User: The target is the bacterial 23S rRNA-specific endonuclease VapC20: MKAFTDTSAWIALVDANDINHPLASHLWKLLISHGWSIFTTNYVLVETIAILQRRYGMSVVATFLQGLAPVQIGWISQELHTRGLNRFLHEHRRRLSLVDCTSFEFMLHEGIDFAYAFDDHFREFGFQLIREHNIHANTPPSSGGGL

The starting design is a 94-residue minibinder: MKEKAISALKYLFDFLKKEMKEAGSGDVKDLLKELEELEKEFEEAVKKGEMDKKKIKYFTKKLQKIEKKLEKIHKKNYFSAIDFVFAGLLYYDQ

Folding the sequences together gives this model.
């Protein structure tokens, strides 16, 4: 099973004071232990790193980068950039970013149905938000031992 | 992926040493000694090419235990970022 990780989830994971931190931390451990393929994009990472650097400094950025070892980083192609930009301009919504729109196009292109996110835009555009019940429902029983 | 896990462990050793040295507390002194002894063991395992999945989990669990002890001494909340690294290392499956 594949999960796409949004900026809102990265921030929630890293910042203990984020209101979503307890849920984000719990879901992260479940996704990893249940062998989900975890994706993000270079656009999400640029956005996340800029926020982490500005708010918390380089120590937190370095720690965040070390945590990405199990994560698959998708590179936004010129085609996906163009599709994302067209959607961004068509939607014409102040709070719907170009990063969100390229994320949606990446998810469609890769066949990713689940968003690990705390931003309602993903649900609003037809993706399922990662929660404990859909991790269990979409995961074969654990083989044990290696958890 | 094993190289990324070894790099993350090196980072965690350096992070915790820096935090302990900045604290300057007598209670931290014994914990720093424990960390440095573990680091010597880790460096030897890396040098010998013995860092398999079992060794990675061993060092990760040991570091996590040291981190929790340090957290109790200092009550610092920003350690949540390294919990993200620990979770990846503990549940990493090759």

Where do they meet?

Advisor: The binder's first and fourth helices lie against a largely helical surface that includes the target's Trp28, Ile32, Thr63 and Gln66. All structures and effects here come from a prediction model, and real binding may differ.

User: Is p.Ser7Glu/p.Lys57Glu/p.Tyr92Val tolerated without loss of affinity?

Advisor: No, predicted affinity drops, and the complex cannot be placed reliably. Ser7 in helix 1 and Tyr92 in the tail only graze the target's Gln66 and Ile32, while Lys57 in helix 3 makes no lasting contact. These contacts do not explain the loss.

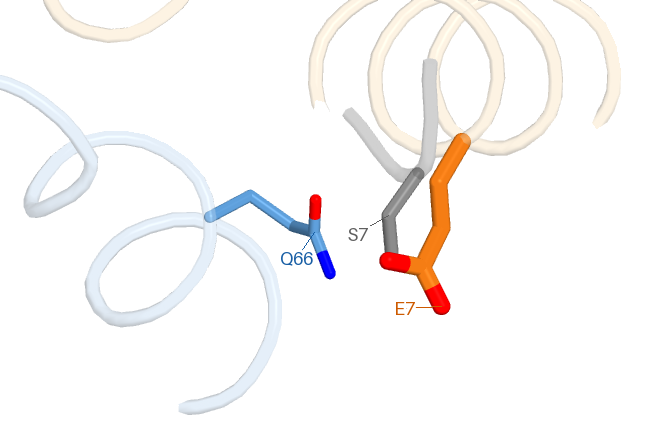
p.Ser7Glu near target Gln66, with the old side chain gray, the new one orange and target residues blue. Throughout, dashed lines are the polar contacts of just the one model drawn; a bond that most other predictions lack is treated as absent in the text.

User: Would p.Tyr91Thr make binding worse or better?

Advisor: Worse, in the prediction, again with no dependable pose. Tyr91 in helix 4 rests on the target's Ile32 and Ser33. Short, branched threonine may fit that spot poorly.

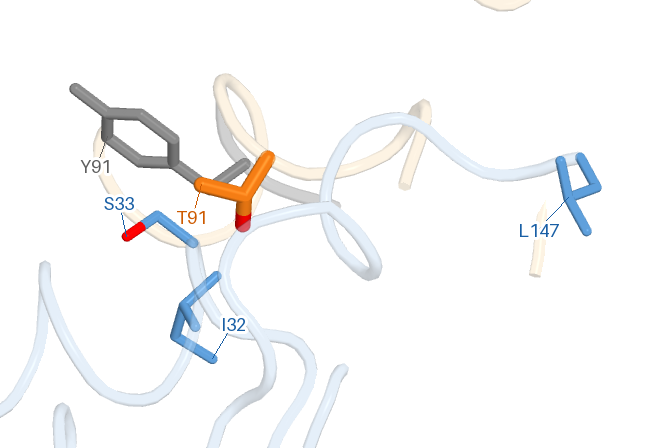
p.Tyr91Thr with target Ile32, Ser33 and Leu147.

User: Is p.Tyr11Gln/p.Asn77Asp/p.Phe84Leu a stronger binder or a weaker one?

Advisor: A weaker one as modelled, and its placement is uncertain. Tyr11 in helix 1 lies on the target's Ala62, Thr63 and Gln66. Phe84 in helix 4 fills a hydrophobic pocket of target Trp10, Leu13, Trp28, Phe64 and Gly67, whereas Asn77 has no stable partner. Losing two interface rings is a plausible cause, though neither is tested alone.

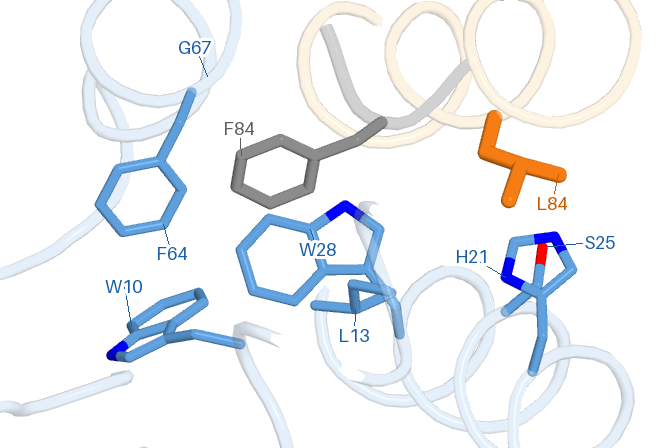
p.Phe84Leu laid onto the earlier design's pose, with target Trp10, Leu13, Trp28 and Phe64.

User: Rank p.Gly88Thr against the starting design.

Advisor: The variant is predicted to bind far more strongly and becomes the working design. Gly88 in helix 4 hardly reaches the target's Trp28 and Pro70. Threonine hydrogen-bonds to Trp28 and the target's Gly67 backbone and presses against Pro70, apparently filling a gap while satisfying polar groups. The binder's Ala81 and Phe84 also gain contact with target Val14.

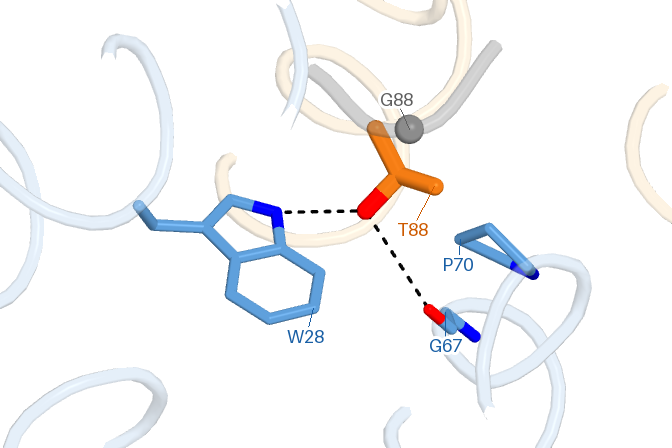
p.Gly88Thr with target Trp28, Gly67 and Pro70.

User: Give me a call on p.Ala8Ser/p.Tyr11Phe/p.Asn77Pro: keep, cut or indifferent?

Advisor: Cut; computed binding worsens. Ser8 in helix 1 gains a hydrogen bond to target Gln66, and Pro77 in helix 4 meets target Tyr56. Phe11 keeps the ring's packing but, lacking a hydroxyl, gives up hydrogen bonding to target Thr63. The binder's Met1 also leaves target Ala69, and Thr88 loses its bond to target Gly67. No single substitution can be blamed.

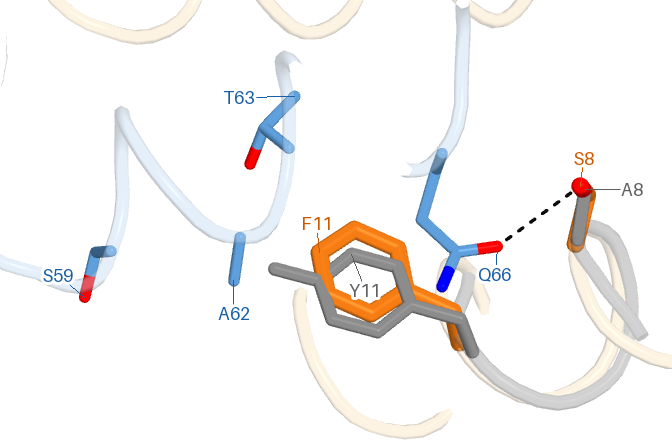
p.Tyr11Phe and p.Ala8Ser with target Ala62, Thr63 and Gln66.

User: Is p.Ser80Ala/p.Tyr91Asn/p.Asp93Pro likely to harm binding?

Advisor: No, a large benefit is expected, and all three enter the working design. In helix 4, Ala80 adds target Val14 to serine's contact with Ala16. Asn91 keeps tyrosine's contacts with target Lys29 and Ile32, and trades packing on Ser33 for a bond between backbones. In the tail, Pro93 reaches target Ile32 and Gly35, where aspartate had no hold. The binder's Phe15 and Asn77 also engage target Ser59 and Tyr56, respectively. Less polar side chains at 80 and 93 may suit their nonpolar neighbors, but the credit cannot be divided.

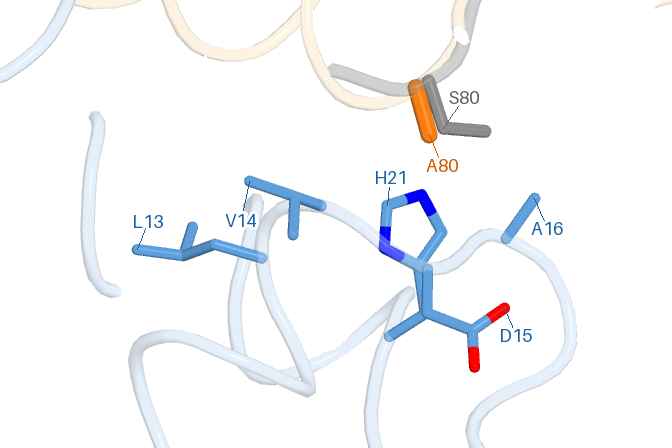
p.Ser80Ala with target Leu13, Val14 and Ala16.

User: Does p.Glu19Lys preserve affinity?

Advisor: No, modelled affinity falls sharply. Glu19 in helix 1 has no persistent target contact, and lysine only brushes target Ser59. The binder's Asn77 loses its hydrogen bond to the target's Tyr56 backbone, so the charge reversal may act indirectly.

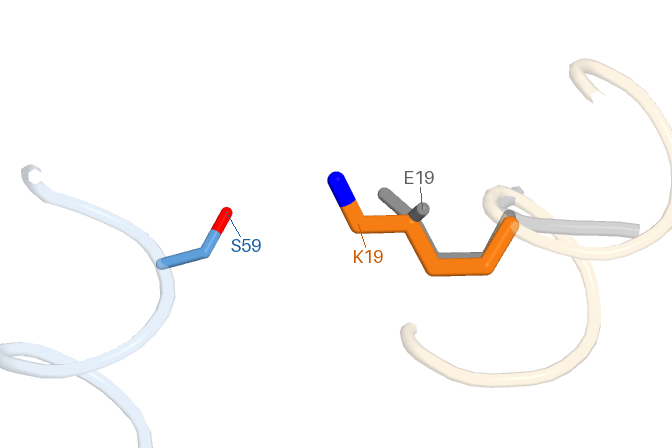
p.Glu19Lys near target Ser59.

User: Hypothetically, would p.Tyr78Gln/p.Val85Thr/p.Asn91Asp bind worse or better?

Advisor: Much worse by prediction, with no trustworthy pose. All three are in helix 4: Tyr78 skims target Val60, Val85 sits on target Thr63 and Gln66, and Asn91 lies by target Lys29, Ile32 and Ser33. Burying a hydroxyl at 85 or a charge at 91 could be costly, but the effects are not separated.

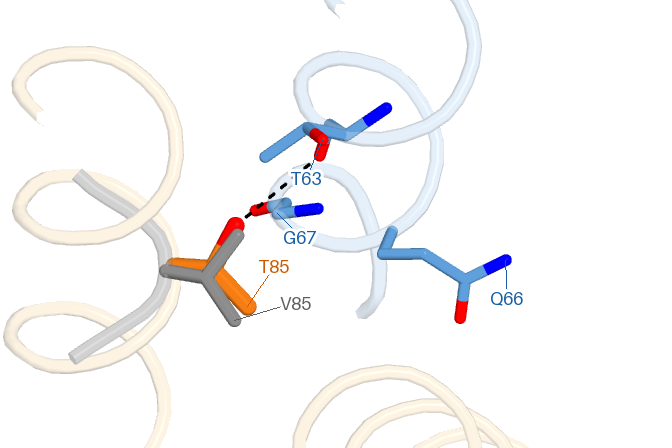
p.Val85Thr with target Thr63, Gln66 and Gly67.

User: Which better describes p.Met1Gln: stronger than the working design, or weaker?

Advisor: Far weaker, the model predicts. The N-terminal methionine covers the target's Ala69 and Pro70, and glutamine lets go of both. A new hydrogen bond from binder Lys4 to the Ala69 backbone does not compensate, suggesting that this patch prefers a nonpolar cover.

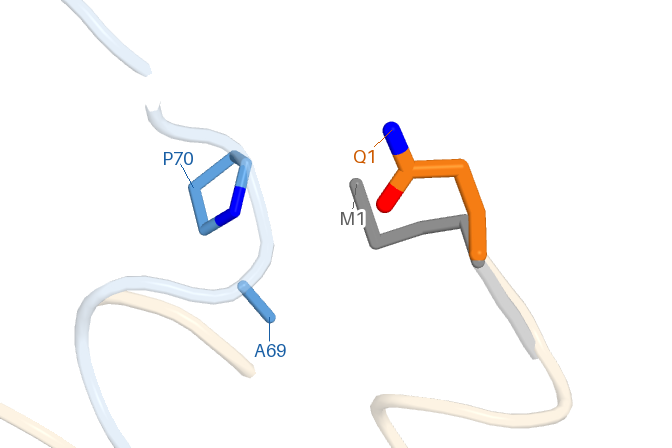
p.Met1Gln with target Ala69 and Pro70.

User: Rank p.Thr88Asn/p.Tyr92Met/p.Pro93Phe against the working design.

Advisor: The working design is predicted to be much stronger. Asn88 retains threonine's contacts with target Trp28 and Pro70, and bonds to the target's Gly67 backbone. However, Met92 loses tyrosine's contact with Pro70, and Phe93 loses proline's with target Ile32 and Gly35. The binder's Asn91 and Asn77 lose their hydrogen bonds too. The detached tail seems the likelier cause.

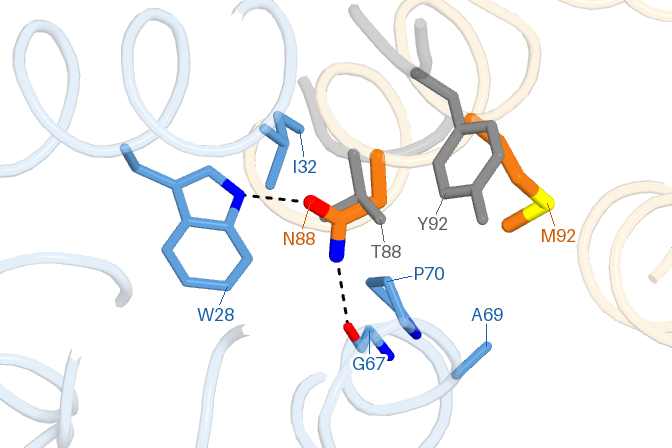
p.Thr88Asn and p.Tyr92Met with target Trp28, Ile32, Gly67 and Pro70.

User: Keep, cut or indifferent on p.Ala5Phe/p.Tyr11Phe/p.Ala45Val/p.Asn77Pro?

Advisor: Keep; predicted binding improves, so all four join the working design. Phe5 in helix 1 reaches target Ala69, which alanine did not. Phe11 again packs without bonding to target Thr63, Pro77 swaps a hydrogen bond for packing on target Tyr56, and position 45 in helix 2 stays off the interface. The substitutions at 11 and 77 also appear in an earlier, weaker design, so the added ring at 5 or the changed background may make the difference.

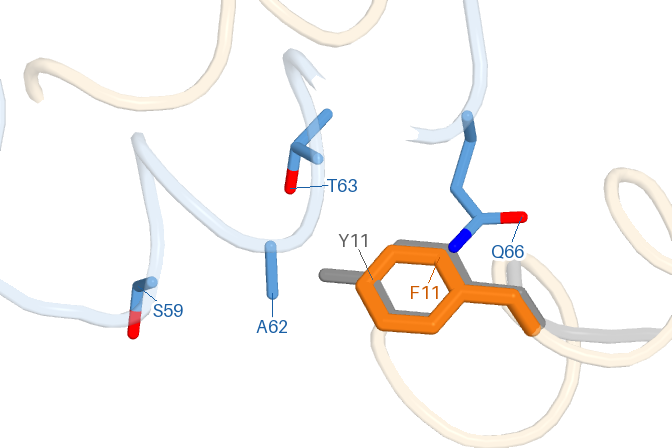
p.Tyr11Phe with target Ala62, Thr63 and Gln66.

User: Is p.Glu19Lys/p.Ala87Asp/p.Gln94Asn likely to be harmful?

Advisor: Yes, the computed loss is large. Position 87 in helix 4 still touches target Lys29, while 19 and the C-terminal 94 have no firm contact before or after. Elsewhere, the binder's Met1, Phe15 and Pro77 slip off target Ala69, Ser59 and Tyr56, respectively. Lys19 is suspect, given its effect alone.

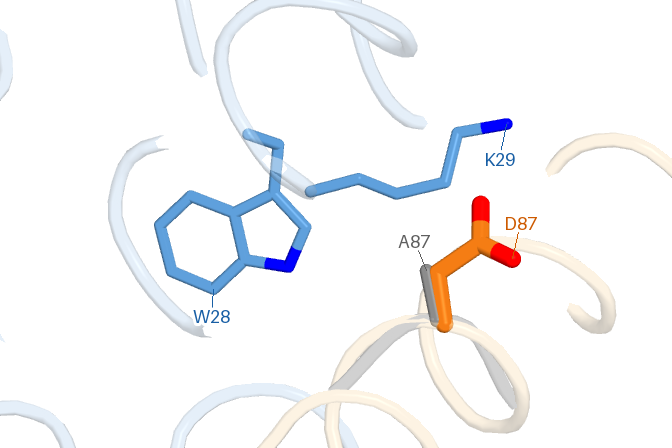
p.Ala87Asp with target Trp28 and Lys29.

User: Is p.Ala87Asp tolerated by itself?

Advisor: Yes, predicted affinity is about unchanged, and the working design keeps alanine. Both side chains touch target Lys29, with no evident reward for the opposite charge. This points further toward Lys19 in the previous design.

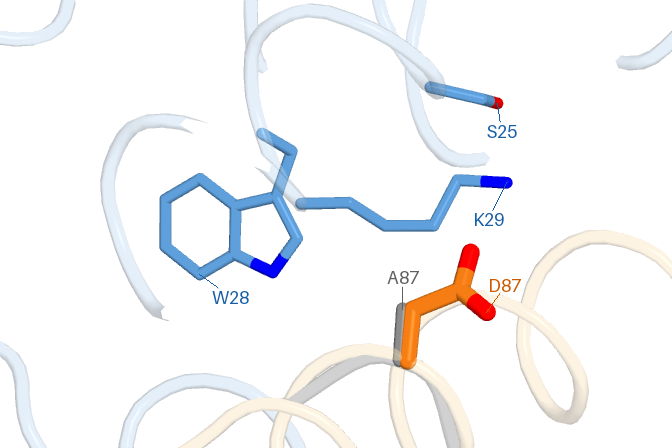
p.Ala87Asp with target Ser25, Trp28 and Lys29.

User: Would p.Ser7Lys make binding worse or better?

Advisor: Neither, as modelled, so serine stays. Both residues only graze target Gln66 from helix 1, which suggests that this edge position contributes little.

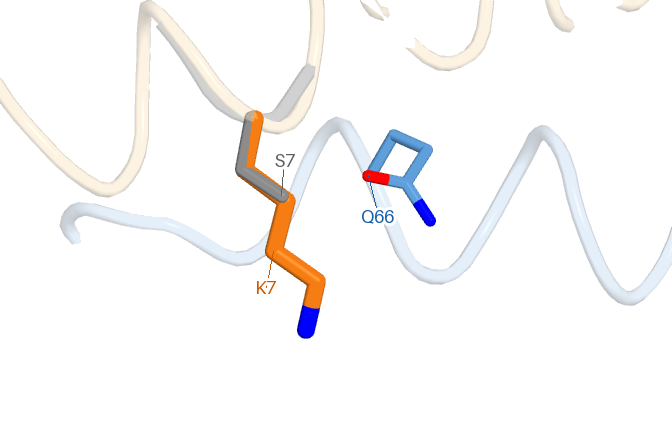
p.Ser7Lys near target Gln66.

User: Is p.Tyr78Val a stronger binder or a weaker one?

Advisor: It is predicted to be weaker. Valine nestles against target Ser59 and Val60, where tyrosine only skims Val60. Yet binder Phe15 loses Ser59, and Ala80 loses target Val14. The closer local fit may come at the cost of shifting its neighbors.

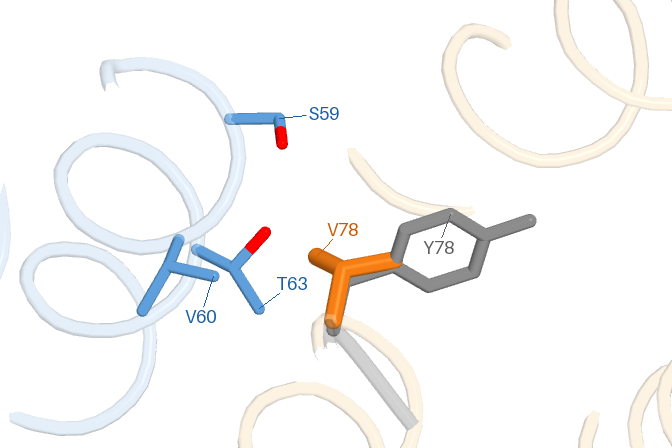
p.Tyr78Val with target Ser59, Val60 and Thr63.

User: Which binds more strongly, p.Lys4Gln/p.Phe11Ile/p.Val85Ile/p.Ala87Val or the working design?

Advisor: The working design, by a wide predicted margin. In helix 1, Gln4 keeps lysine's contact with target Ala69, but Ile11 loses target Ala62 and Thr63, holding only Gln66. In helix 4, Ile85 adds target Gly67 and Val87 adds target Trp28. Binder residues 77 and 78 gain contacts, while Phe15 loses target Ser59 and Asn91 loses target Ile32 and Ser33. The missing ring or extra bulk may reseat the helices.

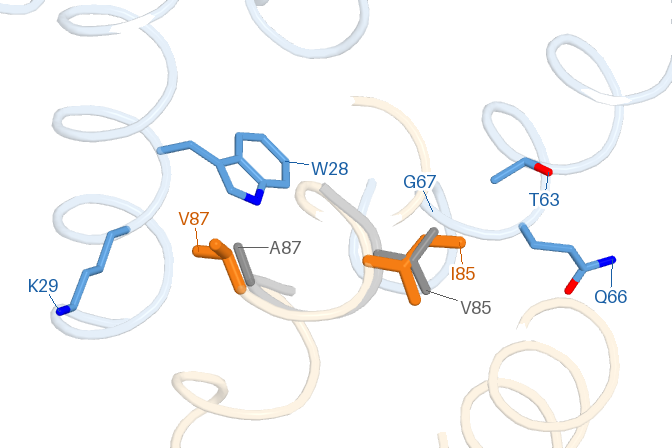
p.Val85Ile and p.Ala87Val with target Trp28, Lys29, Thr63, Gln66 and Gly67.

User: Which design is best overall?

Advisor: It is p.Ala5Phe/p.Tyr11Phe/p.Ala45Val/p.Asn77Pro/p.Ser80Ala/p.Gly88Thr/p.Tyr91Asn/p.Asp93Pro, which has a confidently modelled interface and far better predicted binding than the start.

Its sequence is: MKEKFISALKFLFDFLKKEMKEAGSGDVKDLLKELEELEKEFEEVVKKGEMDKKKIKYFTKKLQKIEKKLEKIHKKPYFAAIDFVFATLLNYPQ

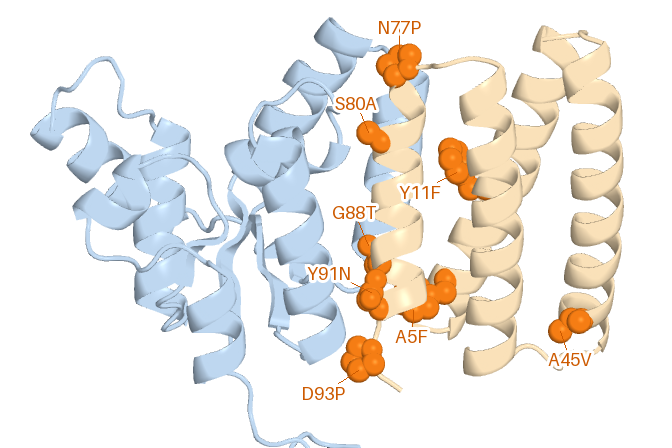
The final complex, with the target pale blue, the binder pale orange and side chains that differ from the start as orange spheres.

User: What does this target want from a binder?

Advisor: The predictions favor a nonpolar core on helix 4, with Phe84 in the target's aromatic pocket and small Ala80, Ala81 and Val85 nearby. Position 88 wants a compact hydrogen-bonding side chain facing target Trp28 and Gly67, and threonine there is the clearest single gain. On helix 1, they favor a ring at 11 over target Thr63, with Met1 and perhaps Phe5 covering target Ala69. Asn91, Tyr92 and Pro93 hold the far end against target Ile32, though the evidence comes from combined substitutions.

They argue against Gln1, Lys19, Val78 and Thr91, and less certainly against removing the rings at 11 and 84 or unseating the tail. Lys7 and Asp87 look neutral. Extra local contacts do not ensure better predicted binding when others are lost across the interface.